Designing a minibinder for a DUF971 family protein

The target is a DUF971 family protein from Balneolaceae.

Target sequence: MSQDLHPASIEVSNGEGILEIDWSDGHHSEYSLFGLRKNCPCVLCRGGHGNMNTFDRSLFFVEPTQHVEIEDIKQVGNHAIKIFWNDGHSNGMYQWESLRELCPCKQCYPEQE

Starting binder: QLYRHHFRIFFGRDKNGRMVGRTLPMVDVKLMSKEEREYFIREIEYLLEVFKDAPKVQKLLRKLLQ

Here is the predicted structure of the unmutated complex.
Amino acid sequence: MSQDLHPASIEVSNGEGILEIDWSDGHHSEYSLFGLRKNCPCVLCRGGHGNMNTFDRSLFFVEPTQHVEIEDIKQVGNHAIKIFWNDGHSNGMYQWESLRELCPCKQCYPEQE
Amino acid sequence: QLYRHHFRIFFGRDKNGRMVGRTLPMVDVKLMSKEEREYFIREIEYLLEVFKDAPKVQKLLRKLLQ
Repeated sequence: MSQDLHPASIEVSNGEGILEIDWSDGHHSEYSLFGLRKNCPCVLCRGGHGNMNTFDRSLFFVEPTQHVEIEDIKQVGNHAIKIFWNDGHSNGMYQWESLRELCPCKQCYPEQE
Repeated sequence: QLYRHHFRIFFGRDKNGRMVGRTLPMVDVKLMSKEEREYFIREIEYLLEVFKDAPKVQKLLRKLLQ
């Protein structure tokens, strides 16, 4: 992976409640929108006063307890997207590295098997 | 709106090497108005040129025209 791992495409289906990424290295990731919202990387969601929560990929397999939709996505530089959620939250910048780290597929997250 | 429910963002690089995202709605073209379909086709034709060296993206874009 030549230093510049990035998406080739990101697909959002609010009806299915999923976001999919086809990565530049050929890998494919599928994320529930609920799991992405609960893993929002912003300081409000991650406890920015020295409380560092790690990402929790098990949340991608939890039955959603709230309806989550993406209203908009804006690209941030060459390295991230900002997601605008239907609950009004838009504080998280999802870096490519963070999204790849979050990938819940069998290869990336074998413990969920 | 056509793309609020289901859409895809395609990422490529412009002539200066900047990452650029372009969004298309993932909607059956038969459900589009004539004006919406003309715009959609022009966007796909533009993206086919932008991503001419990206075979996976080329395949996907051409499938959207079917």

Every structure and every effect on binding described here is a computational prediction, not a measurement.

1. What happens with R8->N in the binder's first strand and K56->H in its second helix? Predicted affinity falls sharply, and the starting design remains the current lead. Binder R8 hydrogen-bonds to target S9 and forms salt bridges with target E11 and D22, while binder K56 also pairs with D22. The candidate cannot be placed reliably on the target, perhaps because it withdraws positive charge from this acidic patch.

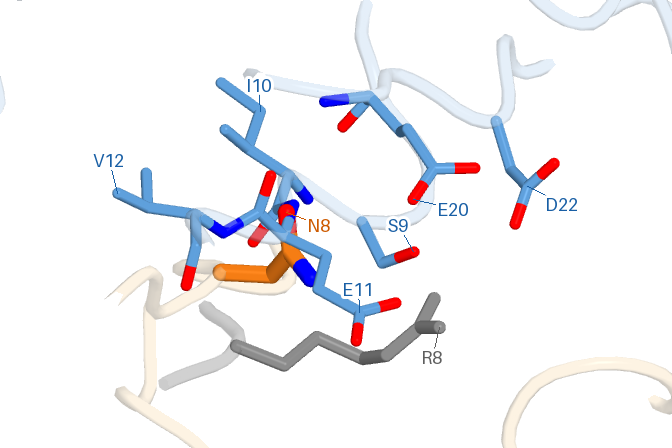
R8->N overlaid on the earlier pose near target S9, E11 and D22, with the old side chain gray, the new one orange and target residues blue. Here and below, any dashes link polar atoms that lie close in one sampled model; some don't hold up in repeat predictions, and the text doesn't count them.

2. How do H6->D in the first strand and M19->Q in the second fare? They are predicted to destabilize the complex severely. Binder H6 hydrogen-bonds to target E11, which could repel an aspartate. Binder M19 rests against target H6 and N78, where glutamine would offer a more polar surface. No dependable pose emerges to support either explanation.

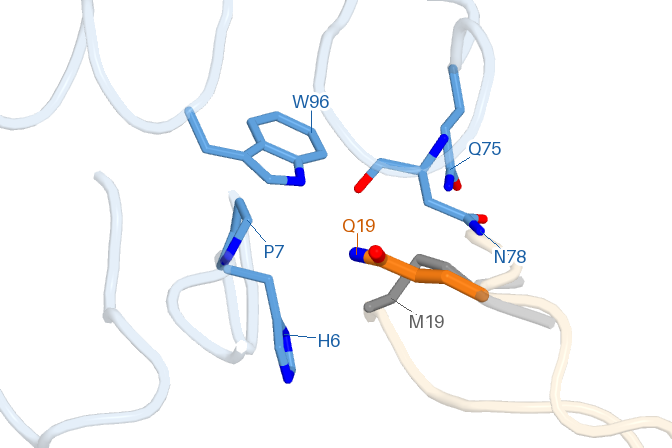
M19->Q beside target H6, Q75 and N78.

3. What about R22->L in the second strand with L48->R in the first helix? The result is a large predicted loss. Neither original residue keeps steady contact with the target, yet the candidate's placement becomes uncertain. Trading charged and hydrophobic side chains may disturb the binder's own fold.

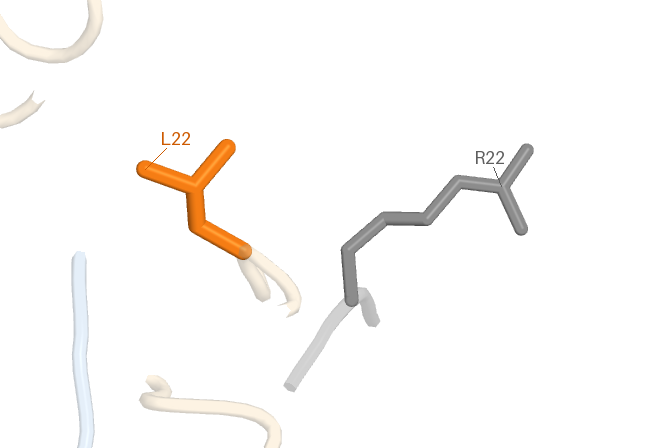
R22->L overlaid on the earlier pose, with no target residue close enough to show.

4. Do V50->I in the first helix and A54->N in the following loop make a difference? This candidate is predicted to bind better and becomes the current lead, carrying both swaps forward. Neither position engages the target consistently, before or after. A larger hydrophobic side chain and a turn-friendly asparagine might settle the fold, but the contacts do not explain the gain.

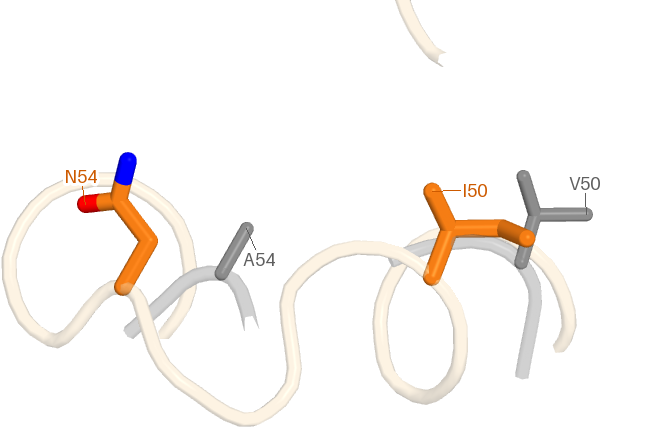
V50->I and A54->N, with no target residue in range.

5. Where do L31->D in a loop and E38->Q in the first helix take the design? Predicted affinity is essentially unchanged, so neither is kept. Old and new side chains alike lack lasting target contacts, and the binder appears to tolerate the pair.

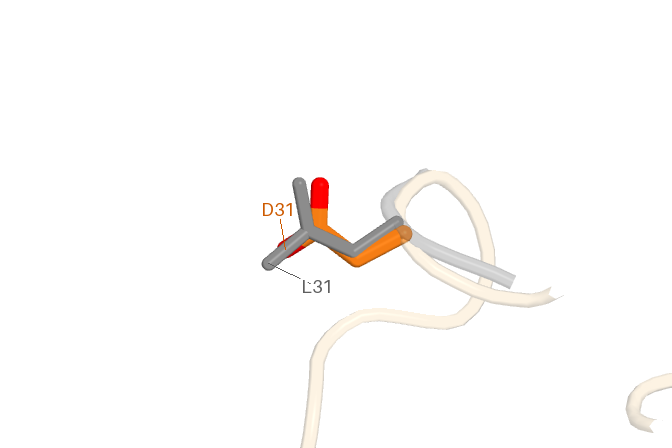
L31->D, with no target residue near enough to draw.

6. What comes of I44->V in the first helix and L65->K near the end of the second? The candidate is predicted to bind much worse. Neither position has a steady partner on the target in either design. Both swaps reduce hydrophobic character and could alter how the helices pack, though this pairing cannot separate their effects.

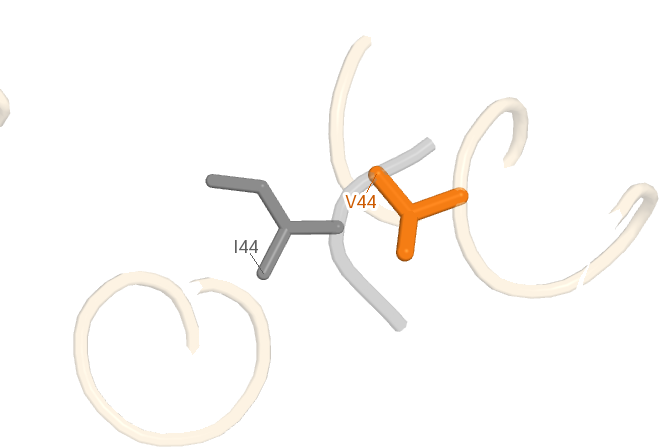
I44->V, with no target residue in range.

7. And if E38->Q is combined with I44->V, both in the first helix? Predicted affinity rises sharply, and the current lead now carries both. Neither residue contacts the target steadily, but the interface adjusts elsewhere. Binder K56 and L60 settle against target A8, and L60 also meets target D22. Meanwhile, binder F11 stops packing against A8, and K56 gives up its salt bridge to D22. A subtle repacking of the helices may be responsible. Both swaps appear in earlier candidates without a gain, so their partners seem to matter, and neither earns the credit alone.

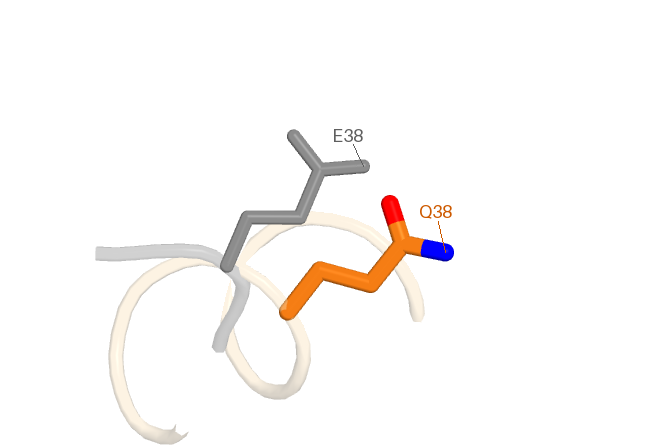
E38->Q with the old binder overlaid on the new pose and no target residue close enough to show.

8. How does the complex respond to F11->K in the first strand and M19->L in the second? It is predicted to be strongly destabilized. Binder F11 nestles among target P7, I10, Q75 and W96, a largely nonpolar setting that probably suits an aromatic ring better than a charged lysine. Branched leucine may also fit differently from flexible methionine against target H6 and N78. The candidate has no trustworthy pose in which to check this.

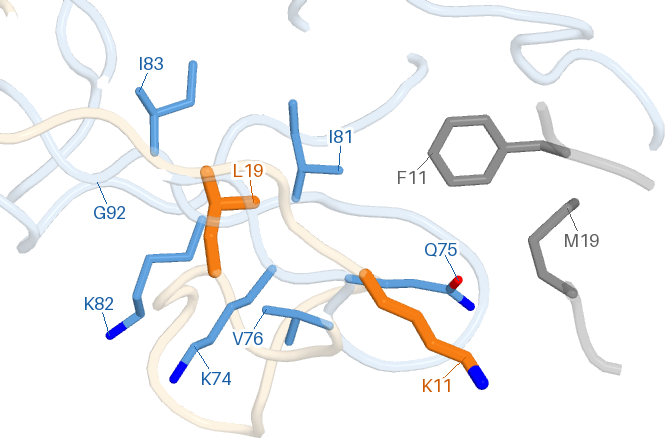
F11->K and M19->L overlaid on the earlier pose, with target residues including Q75, V76 and I81.

9. What does R8->N do when its partner in the second helix is K56->Q? Predicted affinity drops steeply. In the current lead, binder K56 simply lies against target A8, while binder R8 still engages target S9, E11 and D22. Asparagine has neither arginine's reach nor its charge. Both candidates with R8->N lack a convincing pose, which casts suspicion on that swap, although both also replace K56.

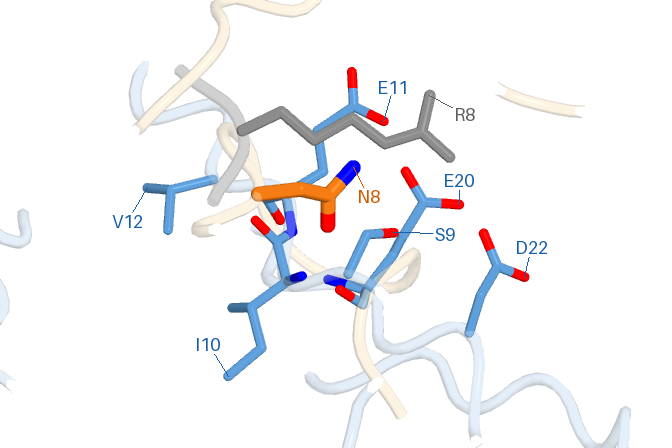
R8->N superimposed on the earlier pose beside target S9, E11 and D22.

10. What follows from H5->D and H6->K, where a loop enters the first strand? The candidate is predicted to bind worse. Binder D5 keeps the hydrogen bonds to the backbone of target N14 and G15 but no longer packs against N14. Binder K6 still lies along target E11 and S13, yet loses histidine's hydrogen bond to E11 and forms no salt bridge in its place. Opposite charges evidently need not pair just because they are close. Elsewhere, binder K56 regains its bridge to target D22, but it and L60 leave target A8.

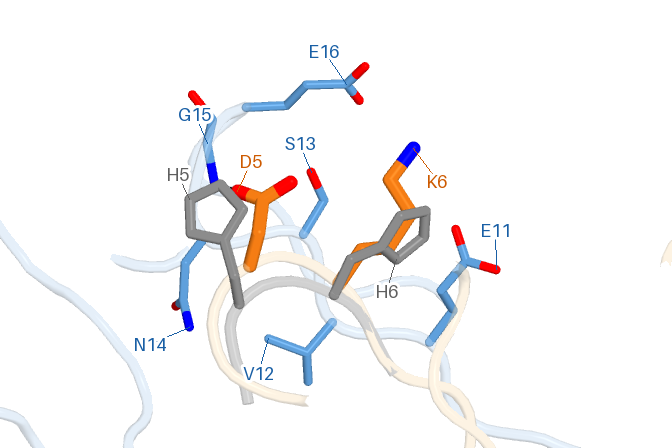
H5->D and H6->K alongside target E11, S13, N14 and G15.

11. How about F7->L in the first strand with G21->H in the second? Together they bring a large predicted loss. Binder L7 preserves the backbone pairing and packing with target V12 but does not reach target I73 as the phenylalanine does. Binder G21 hydrogen-bonds to target Q75 through its backbone, whereas histidine both bonds to and leans on Q75. The added contact does not compensate, perhaps because hydrophobic coverage shrinks or because the glycine site accommodates bulk poorly.

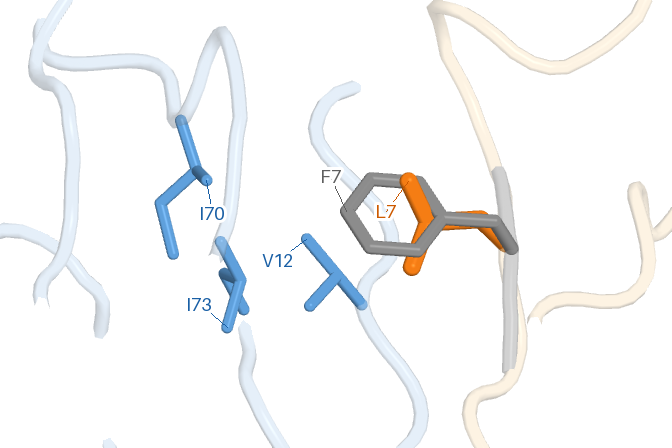
F7->L near target V12, I70 and I73.

12. What is the effect of I9->E in the first strand and V57->Y in the second helix? They are predicted to destabilize the complex greatly. Binder E9 holds the backbone pairing with target I10 but loses isoleucine's contact with target I73, a poor neighbor for a charge. Binder Y57 keeps valine's contact with target A8 and adds hydrogen bonds to target S9 and D22. However, the pose shifts, and binder K56 and L60 lose their packing, possibly displaced by the large ring.

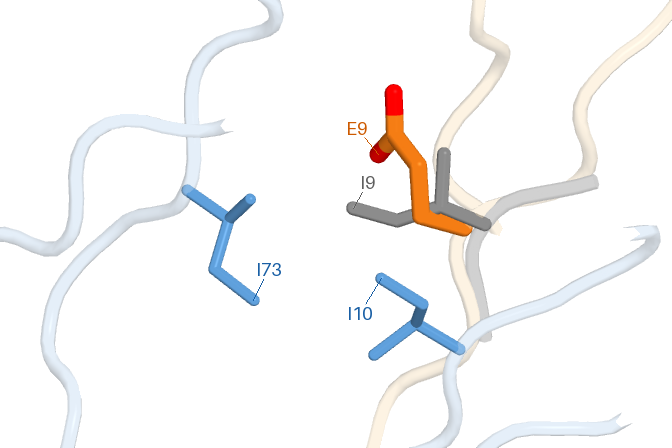
I9->E next to target I10 and I73.

13. How does the design fare with L60->Q and L65->K, both in the second helix? Predicted affinity falls. Binder L60 sits against target A8 and D22, whereas glutamine only grazes target S9 and D22, and binder K56 also slips off A8. Looser packing is a plausible cause. Binder position 65 has no steady target contact, but L65->K now features in another loss and may contribute indirectly.

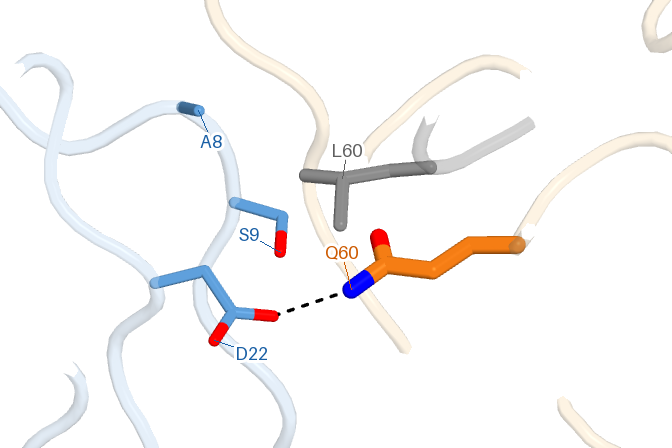
L60->Q near target A8, S9 and D22.

14. What if F7->L comes with R4->H in the binder's opening loop? This candidate is predicted to bind far worse. Binder H4 retains the backbone hydrogen bond to target N14. Binder L7 keeps its backbone pairing with target V12, but this time packs against target I73 and not V12. Next door, binder R8 loses its hold on target S9 and D22. In both its appearances leucine covers only part of what phenylalanine spans, suggesting that the ring's size matters.

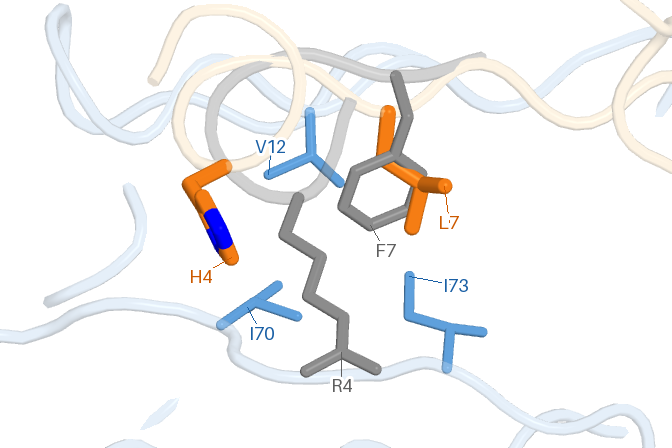
F7->L and R4->H, shown with target V12, I70 and I73.

15. Do the loop swaps H5->V and M26->N change the picture? They produce a steep predicted loss. Binder H5 pairs with and packs against target N14 and hydrogen-bonds to the backbone of target G15, while binder M26 merely brushes target E11. Valine may support that loop arrangement poorly, but the candidate's position is too uncertain to tell.

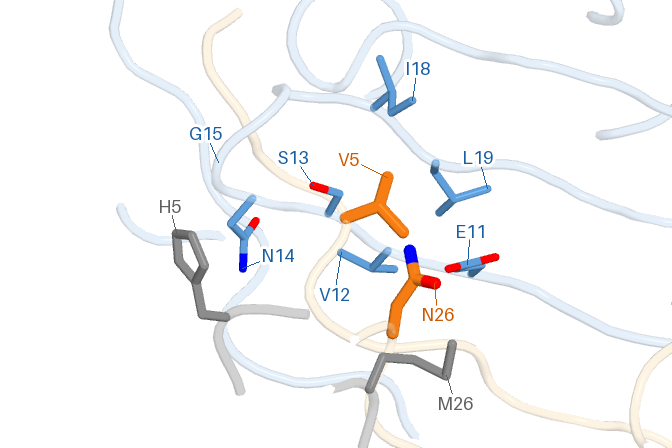
H5->V and M26->N overlaid on the earlier pose near target E11, N14 and G15.

16. Where does R8->Q in the first strand, joined by L60->A in the second helix, leave things? Predicted affinity falls a long way. The binder adopts a different pose, in which Q8 only skims target Q75 and A60 has no lasting contact. Arginine's network with target S9, E11 and D22 is gone, as is leucine's packing against target A8 and D22. Glutamine is longer than asparagine but equally uncharged, consistent with a need for positive charge here.

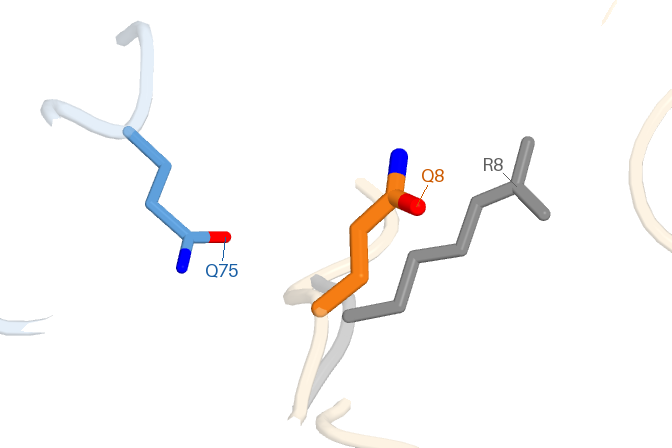
R8->Q near target Q75, with the old binder overlaid on the new pose.

17. What do I9->F in the first strand and M19->S in the second deliver? The pair is predicted to destabilize the complex markedly. Binder F9 keeps the contact with target I73 and adds packing against target I10, Q75 and I81, but binder F11 comes away from target P7 and I10, as though the rings compete for space. Binder S19 still engages target N78, yet loses methionine's contact with target H6 and its backbone hydrogen bond to Q75. Extra contacts at one position can come with losses around it.

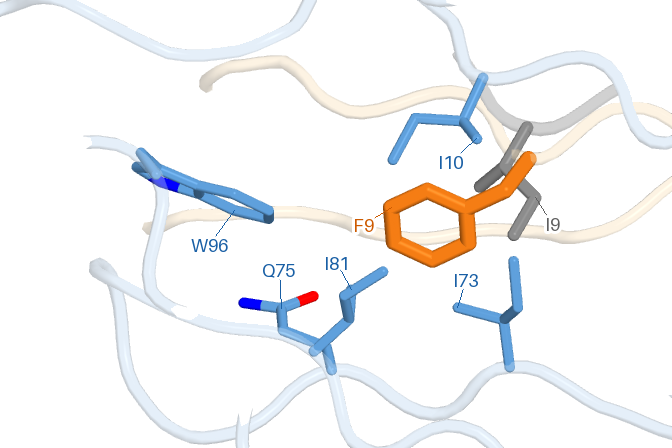
I9->F among target I10, I73, Q75, I81 and W96.

18. What happens when I50->V restores the first helix's original valine and K56->E reverses a charge in the second? Predicted binding holds about level, and the current lead stays. Binder position 50 still has no steady target contact, and E56 rests against target A8 just as lysine does. A positive charge at binder position 56 therefore looks dispensable in this design.

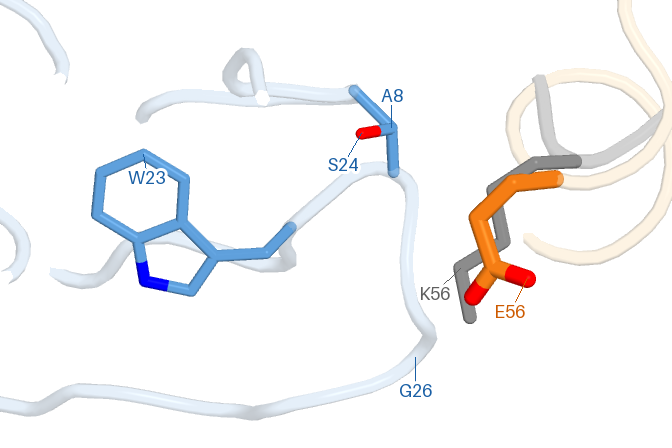
K56->E near target A8, W23, S24 and G26.

19. How do I9->R and F11->V, both in the first strand, play out? The candidate is predicted to bind much worse. Backbone pairing with target I10 and A8 survives, but binder R9 loses the packing against target I73, and V11 no longer fills the site lined by target P7, I10, Q75 and W96. The second strand also loses the backbone hydrogen bonds that tie it to target Q75 and N78. Strand pairing alone appears insufficient without suitable side chains.

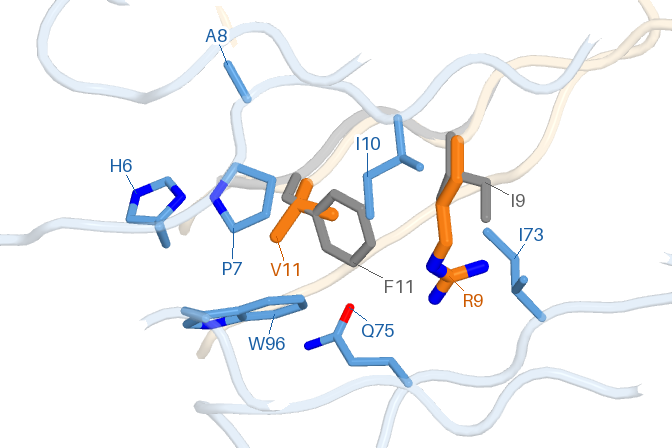
F11->V and I9->R with target P7, I10, I73, Q75 and W96.

The best design overall is candidate 7, which carries E38->Q, I44->V, V50->I and A54->N and is predicted to bind far better than the starting binder.

Its sequence is: QLYRHHFRIFFGRDKNGRMVGRTLPMVDVKLMSKEERQYFIREVEYLLEIFKDNPKVQKLLRKLLQ

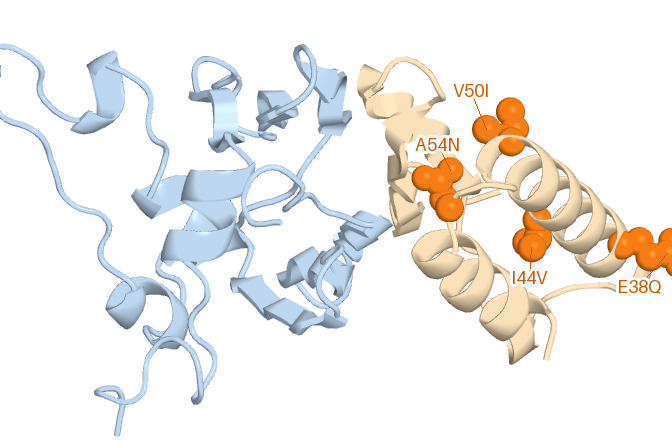
The whole final complex, with the target pale blue, the binder pale orange and side chains that differ from the start as orange spheres.

What does this target want from a binder? The predictions favor a strand that pairs with the target's backbone, joining binder positions 5, 7, 9 and 11 to target N14, V12, I10 and A8. Because every candidate changes two residues, individual preferences are inferences. One face of the strand appears to need well-fitted hydrophobic side chains: F7 to span target V12 and I73, a moderately sized I9 against I73, and aromatic F11 beside target P7, I10 and W96. The other face favors polar partners, with H6 hydrogen-bonding to target E11 and a long, positive R8 bridging E11 and D22.

Around that strand, the predictions favor keeping binder H5 against target N14, M19 against target H6 and N78, a small G21 beside target Q75, and hydrophobic L60 against target A8. The charge at binder position 56 seems to matter little in the best design. The predicted gains come from conservative swaps at positions without steady target contact, although other changes to that supporting structure prove costly. The changes to avoid are those that accompany large predicted losses: putting a charge at binder position 9 or 11, shrinking F7 or F11, neutralizing R8, and adding bulk that may displace neighbors already in place.